# Designing an antibody against the HopJ type III effector protein

The target is the bacterial HopJ type III effector protein: MAQSLLAQLKDGSAKFADVLAFIEARYQHTPTAFQNGTQLNAATENQGSAKVFSFAKIEGLNAENTLSLFAEHYASVLATPEATDHQNIRQFMQNGWDGIKFEGDALTAR

The starting antibody Fv, its heavy (HC) and light (LC) chains each numbered sequentially: VH: EVQLVQSGAEVKKPGASVKVSCKASGYSAFFYPMYWVRQAPGQGLEWIGEIAAYLDITNFNEKFKSRATLTVDTSTSTAYLELSSLRSEDTAVYYCARQFGRSYWGQGTLVTVSS VL: DIQMTQSPSSLSASVGDRVTITCKASQNIDSALAWFQQKPGKAPKGLIRSASKLESGVPSRFSGSGSGTDFTLTISSLQPEDFATYYCQQLKSPPRTFGQGTKVEIK

Predicted structure:
Amino acid sequence: MAQSLLAQLKDGSAKFADVLAFIEARYQHTPTAFQNGTQLNAATENQGSAKVFSFAKIEGLNAENTLSLFAEHYASVLATPEATDHQNIRQFMQNGWDGIKFEGDALTAR
Amino acid sequence: EVQLVQSGAEVKKPGASVKVSCKASGYSAFFYPMYWVRQAPGQGLEWIGEIAAYLDITNFNEKFKSRATLTVDTSTSTAYLELSSLRSEDTAVYYCARQFGRSYWGQGTLVTVSS
Amino acid sequence: DIQMTQSPSSLSASVGDRVTITCKASQNIDSALAWFQQKPGKAPKGLIRSASKLESGVPSRFSGSGSGTDFTLTISSLQPEDFATYYCQQLKSPPRTFGQGTKVEIK
């Protein structure tokens, strides 16, 4: 399921909006709070990240492939090592899956 | 803990190429870009370029762009710098480094270019 | 390209002195500046990241300040082991340029 999306990310033909569209076509999203290292995300915050992390966990993706789902946002983080934006990406780079805790299921299969 | 261990010293003739390796240990070493830096004898630090292996993105100092190639072999956790068309002014110690949060540096690789 | 200018290029100081090294960027780099120490024959060692954040294991006598274009590294009480060359580097954008270096000699 995720293989075609990862291939498009690798060749540069997919953007973050395409990742979200891919997930939304296959899963119903429920706004859900989650902790990611030191970043605390309310159910009203950062739900694009909630979708990515929940999808990656369902698909059993490793940390490399999970980071790739952030597409141009991961590239922006790599270009700006001292910036403080995109904390969900930066925290996952530091802590991996061990730092992720959801308060419920953000995605359910359609 | 990230550790960067580089290949040994090289002696090359002008016009040859050199390929310096940088083996990374530590779980997430390639989540971050690998930088390459050199230092000619008695000179300061000079940034060569960077590679973000998981996105296949490279950036180069324009000075080196036509002669330098950066690659990563994720199966061996090894980054490579290849520099072609060597000249005597390429004589330097070459470093790999990760400079994202805490910095980690390889021990350096001396490349000597002489006829 | 962002040019990084350090001053002074060298200095001599006594143990216990307060030492200040400056670094100026040719354009705004926010706080995306790192400081490194390098001893002869060794790889550089990180001291300061994000202009003012001390790296783990670095003695508290080292401090960094500044933002925008003007940055300072301070050694509050120079020790014999602080004989080294110090470099700043901007991390705002590629190429990630270094300053020319400042050699600190202990008298």

All structures and changes in binding described here are computed, not measured.

## The first and third heavy-chain loops

What does mutating HC phenylalanine 31 to methionine do? Predicted affinity increases greatly, and this variant becomes the reference. HC Met31 keeps the packing against target Leu67 and Met93 and the backbone hydrogen bond to Tyr74, while trading Ala63 for Glu64. HC Ser28 gains a hydrogen bond to target Glu64, and HC Tyr54 reaches target Asn65. A flexible side chain may let the loop settle better than a rigid ring does.

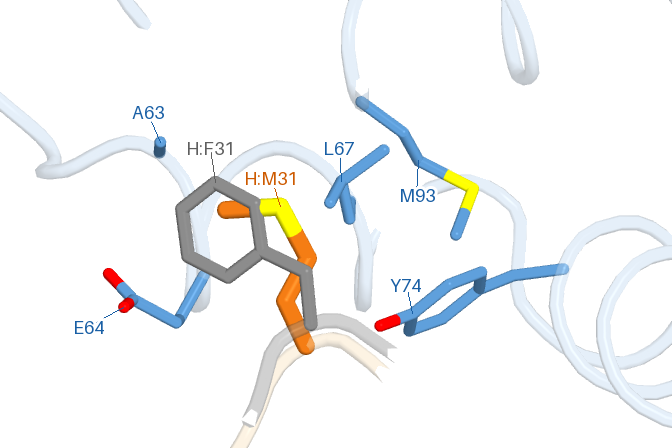
HC phenylalanine 31 to methionine near target Glu64, Leu67 and Met93, with the old side chain gray, the new one orange and the target blue. These views use one predicted model apiece and draw its polar contacts as dashes; some don't hold up in repeat predictions, and the text doesn't count them.

What if HC methionine 31 to phenylalanine is paired with LC lysine 92 to glutamate? The variant ranks far lower. The new HC Ser28 and Tyr54 contacts vanish, as does the hydrogen bond from HC Tyr32 to the backbone of target Met93. LC position 92 only grazes the target with either residue, so the returning ring is the likelier cause.

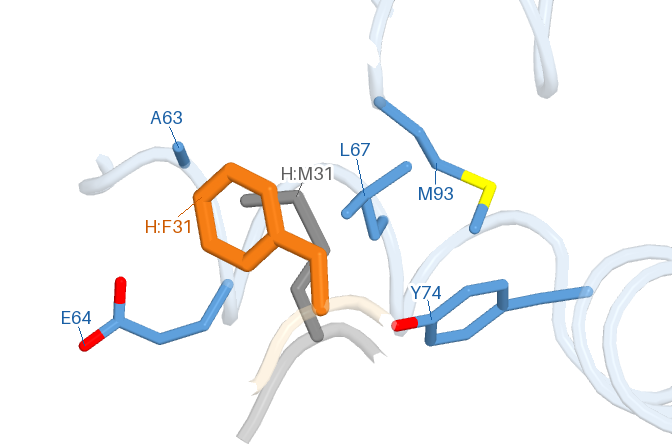
HC methionine 31 to phenylalanine beside target Ala63, Glu64, Leu67 and Met93.

How does HC methionine 31 to phenylalanine fare with LC proline 94 to threonine? Predicted affinity decreases. The same three neighboring contacts disappear, although HC Tyr54 picks up target Leu67 and HC Leu55 picks up target Leu78. LC position 94 makes no lasting contact either way, which again points to the ring.

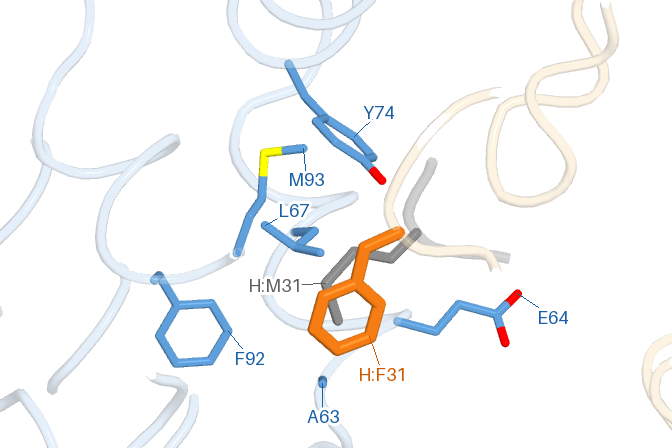
HC methionine 31 to phenylalanine among target Ala63, Leu67, Tyr74 and Met93.

What about HC methionine 31 to isoleucine with HC phenylalanine 100 to methionine? The ranking is essentially unchanged, and the reference stays. HC Ile31 reproduces the methionine's contacts. HC Met100 keeps target Val77, Pro81 and Met93 but lets go of Leu78, and HC Tyr54 loses target Asn65. Both sites seem to accept another sizeable hydrophobic residue, at least in combination.

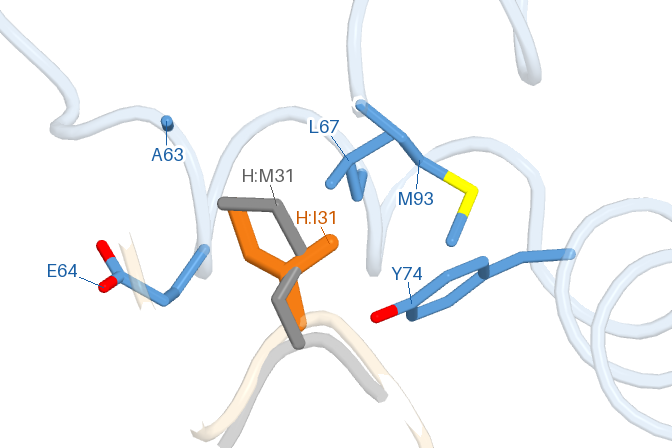
HC methionine 31 to isoleucine near target Glu64, Leu67 and Met93.

## Around target residues 77 to 82

What follows from LC arginine 96 to tyrosine? Predicted affinity decreases sharply. The arginine packs against target Ala79 and hydrogen-bonds to its backbone, whereas the variant cannot be placed reliably on the target. Arginine's long reach and hydrogen-bond donors probably suit an exposed backbone carbonyl in a way a stiff ring cannot.

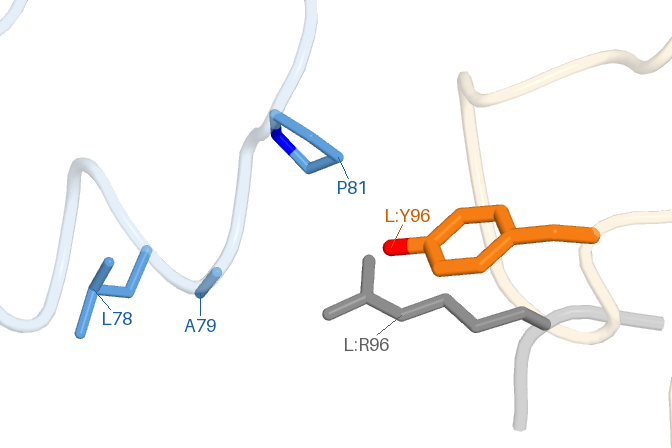
LC arginine 96 to tyrosine by target Leu78, Ala79 and Pro81.

How does HC phenylalanine 100 to tyrosine compare? It ranks lower. HC Tyr100 gains a hydrogen bond to the backbone of target Leu78 but stops packing against Val77 and Met93. The polar bond apparently fails to repay the lost hydrophobic contact.

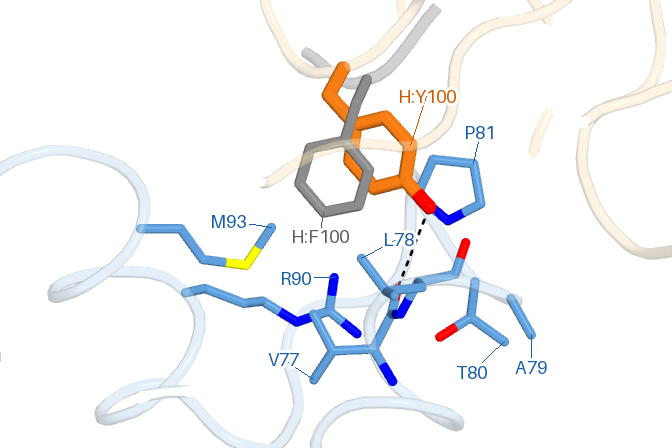
HC phenylalanine 100 to tyrosine among target Val77, Leu78, Pro81 and Met93.

Does LC alanine 32 to serine matter? Predicted affinity holds steady, and the alanine is kept. Both small side chains rest against target Glu82, and the hydroxyl adds no hydrogen bond to it.

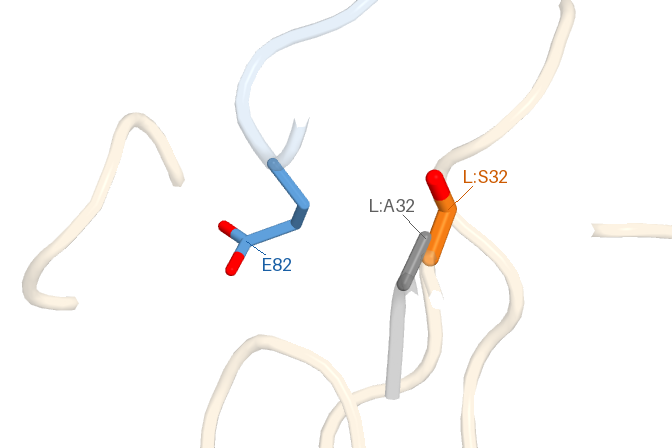
LC alanine 32 to serine next to target Glu82.

What happens when LC arginine 49 to asparagine accompanies LC arginine 96 to tyrosine? The variant ranks far below the reference. No dependable binding arrangement emerges. LC Arg49, a framework residue, only brushes target Glu82 in the reference. Since LC Tyr96 alone does similar damage, the asparagine cannot be judged.

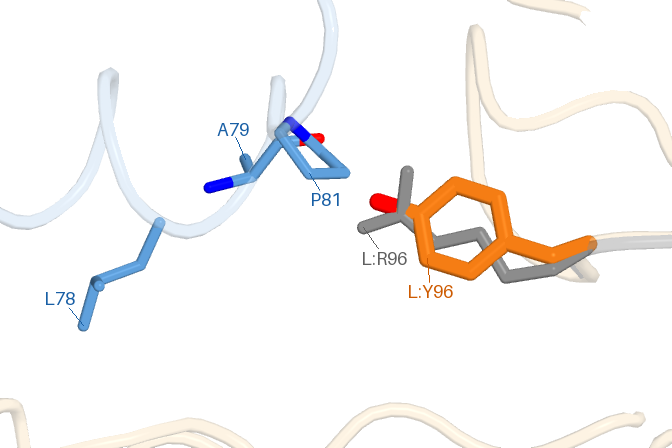
LC arginine 96 to tyrosine near target Ala79 and Pro81, with the variant overlaid on the reference pose.

## The heavy-chain loops

What comes of HC tyrosine 54 to phenylalanine with HC leucine 55 to glycine? Predicted affinity increases, making this the new reference. HC Tyr54 lay against target Glu64 and Asn65, but HC Phe54 nestles among target Lys10, Ser68, Ala71, Tyr74, Ala75 and Leu78. HC Leu55 had covered target Tyr74 and Ala75, whereas the glycine just skims Lys10. Removing the leucine plausibly opens a largely nonpolar site to a ring now free of its hydroxyl, though neither mutation is tested alone.

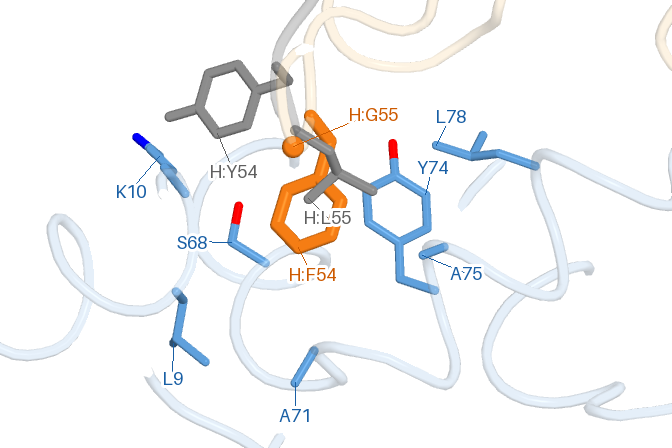
HC tyrosine 54 to phenylalanine and leucine 55 to glycine near target Lys10, Ala71, Tyr74, Ala75 and Leu78.

And HC tyrosine 32 to leucine with HC phenylalanine 100 to valine? A large decrease in predicted affinity follows, and the modelled placement becomes uncertain. In the reference, HC Tyr32 packs against target Met93 and hydrogen-bonds to its backbone, while HC Phe100 covers target Val77, Pro81 and Met93. Leucine lacks the hydroxyl and valine is probably too short, but their shares of the loss cannot be separated.

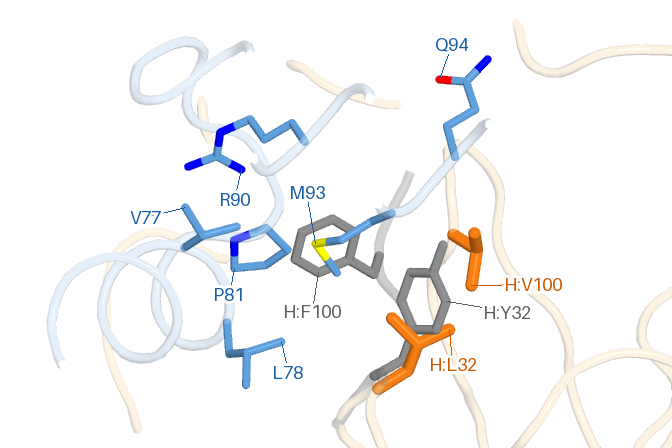
HC tyrosine 32 to leucine and phenylalanine 100 to valine, overlaid on the reference pose near target Val77, Pro81 and Met93.

## The acidic residues Glu82 and Glu64 of the target

What is the effect of LC arginine 49 to lysine? The variant ranks about level and is not adopted. Both residues are positively charged, and both make only glancing contact with target Glu82.

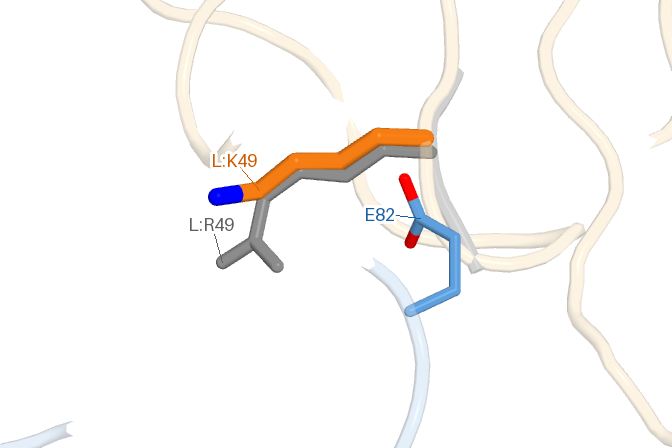
LC arginine 49 to lysine near target Glu82.

How about HC phenylalanine 30 to serine? Predicted affinity is little changed, so the phenylalanine stays. The serine replaces packing against target Glu64 with a hydrogen bond, while HC Ser28 loses its hold on that glutamate. HC Met31 also trades target Met93 for Ala63. These gains and losses appear to cancel.

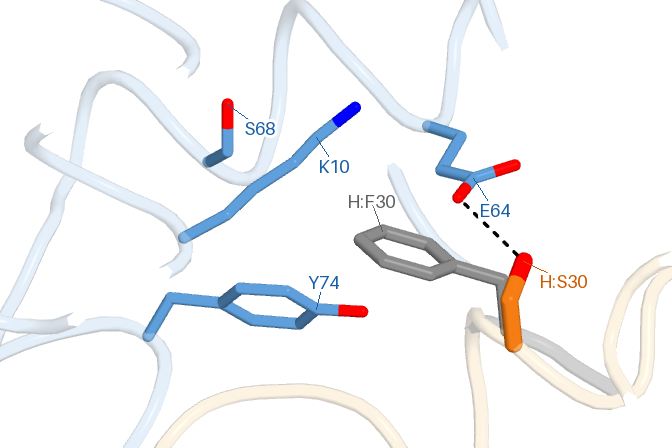
HC phenylalanine 30 to serine near target Glu64 and Ser68.

Where does LC leucine 91 to histidine rank? It comes out lower than the reference. The leucine packs against target Glu82, while the histidine leans on Pro81 instead. A polar ring may fit the glutamate's hydrocarbon stem less well.

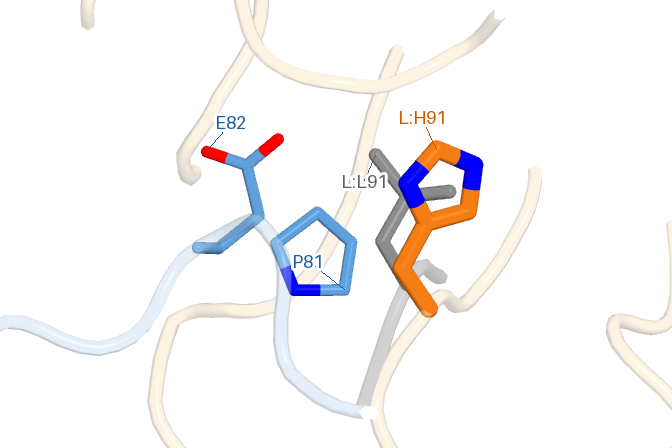
LC leucine 91 to histidine beside target Pro81 and Glu82.

## The target's helical face and its neighboring loop

What does HC phenylalanine 100 to glutamine bring? Predicted affinity decreases steeply. The glutamine hydrogen-bonds to the backbone of target Val77 but packs only against Pro81. A new salt bridge from LC Arg49 to target Glu82 and contact between HC Met31 and target Ala63 do not compensate. As with tyrosine, a polar group seems a poor exchange for covering target Val77 and Met93.

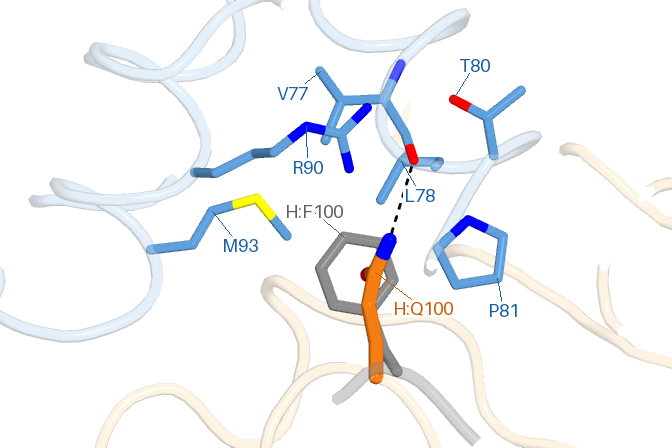
HC phenylalanine 100 to glutamine among target Val77, Pro81 and Met93.

What if HC phenylalanine 30 to valine joins HC phenylalanine 54 to isoleucine? The pair ranks lower. HC Val30 still packs against target Glu64, although HC Ser28 no longer does. HC Ile54 reaches only target Glu64 and Tyr74, giving up most of the ring's broad footprint. That is the likelier cause, given that position 30 tolerates serine.

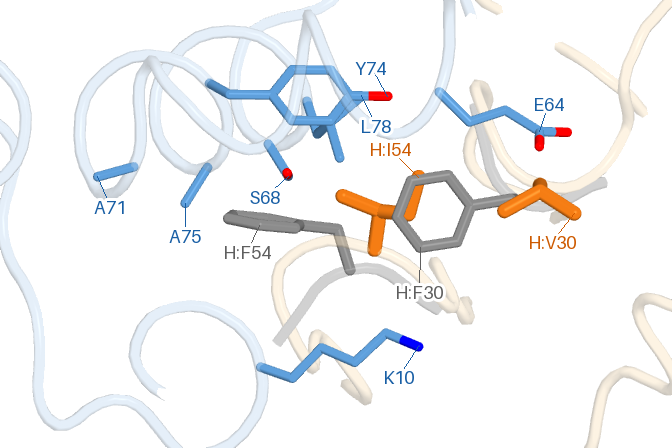
HC phenylalanine 54 to isoleucine and phenylalanine 30 to valine near target Glu64, Ala71, Tyr74 and Leu78.

How does LC serine 50 to arginine perform? Predicted affinity stays about the same, and the serine is retained. Its side-chain and backbone hydrogen bonds to target Glu82 give way to a salt bridge and packing against Thr84. LC Arg49 also pairs with target Glu82, while LC Ala32 loses touch with it. One kind of polar attachment seems simply to replace another.

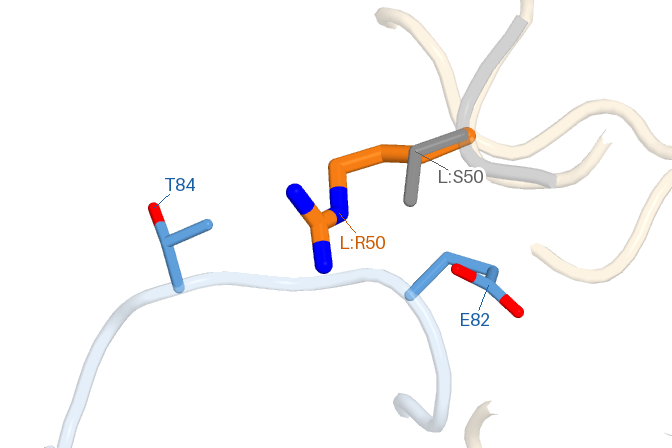
LC serine 50 to arginine by target Glu82 and Thr84.

What results from HC isoleucine 57 to proline? The variant ranks much lower. The isoleucine only grazes target Ala75 and the proline has no persistent contact, too small a difference to explain the drop. Proline's constrained backbone may distort the loop carrying HC Phe54.

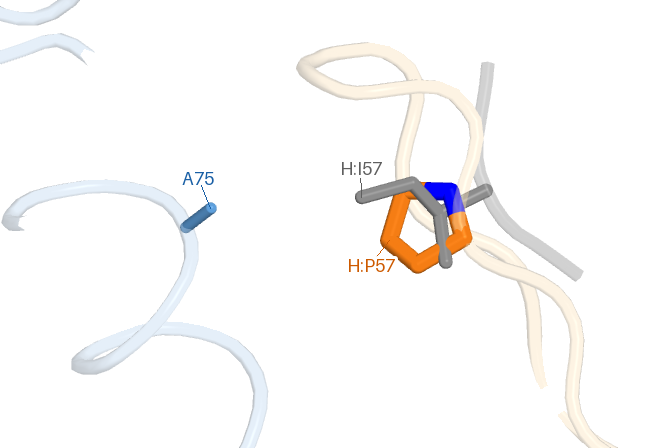
HC isoleucine 57 to proline near target Ala75.

What does HC phenylalanine 30 to glutamine change? Predicted affinity hardly moves, and the reference stands. The glutamine packs against target Glu64 as the ring does, and HC Met31 adds contact with target Ala63. Position 30 appears to have little need for an aromatic residue.

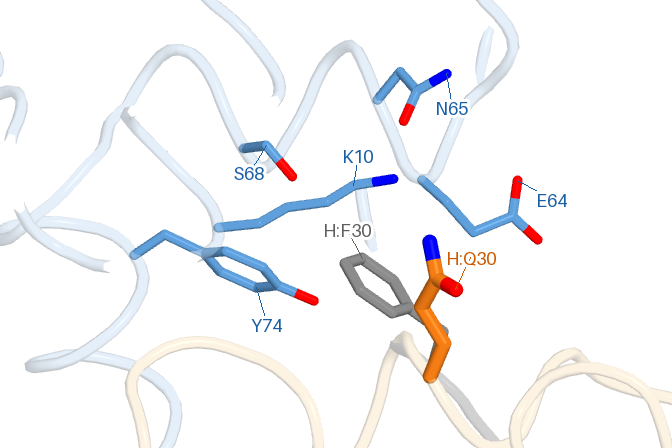
HC phenylalanine 30 to glutamine near target Glu64, Asn65 and Ser68.

## The whole interface

The best design carries three HC mutations: phenylalanine 31 to methionine, tyrosine 54 to phenylalanine and leucine 55 to glycine. It ranks far higher than the starting antibody, and its interface is predicted with confidence.

Its sequence is: VH: EVQLVQSGAEVKKPGASVKVSCKASGYSAFMYPMYWVRQAPGQGLEWIGEIAAFGDITNFNEKFKSRATLTVDTSTSTAYLELSSLRSEDTAVYYCARQFGRSYWGQGTLVTVSS VL: DIQMTQSPSSLSASVGDRVTITCKASQNIDSALAWFQQKPGKAPKGLIRSASKLESGVPSRFSGSGSGTDFTLTISSLQPEDFATYYCQQLKSPPRTFGQGTKVEIK

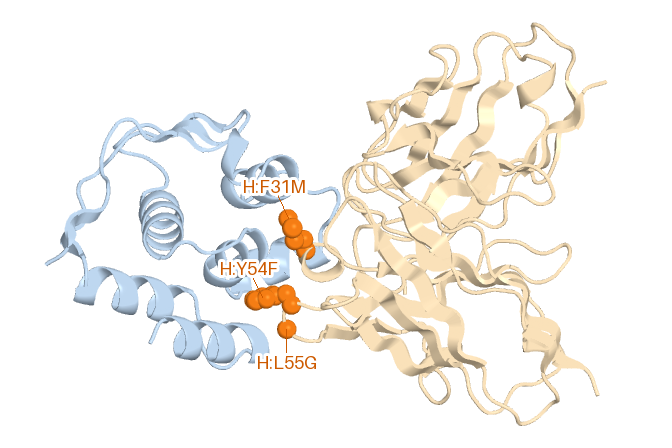
The final complex, with the target pale blue, the antibody pale orange and the mutated side chains as orange spheres.

The predictions favor hydrophobic side chains at three HC sites. Position 31 suits methionine, or perhaps isoleucine, against target Leu67 and Met93. Position 54 suits phenylalanine, with glycine at 55, against target Ala71, Tyr74, Ala75 and Leu78. Position 100 suits phenylalanine, or perhaps methionine, over target Val77, Pro81 and Met93.

They also favor keeping LC Arg96 on the backbone of target Ala79, LC Leu91 against target Glu82, and probably HC Tyr32 on the backbone of target Met93. HC position 30 and LC positions 32, 49 and 50 allow some variation, but extra salt bridges to target Glu82 bring no predicted gain. The choices to avoid are phenylalanine at HC 31, proline at HC 57, polar groups at HC 100, histidine at LC 91 and tyrosine at LC 96.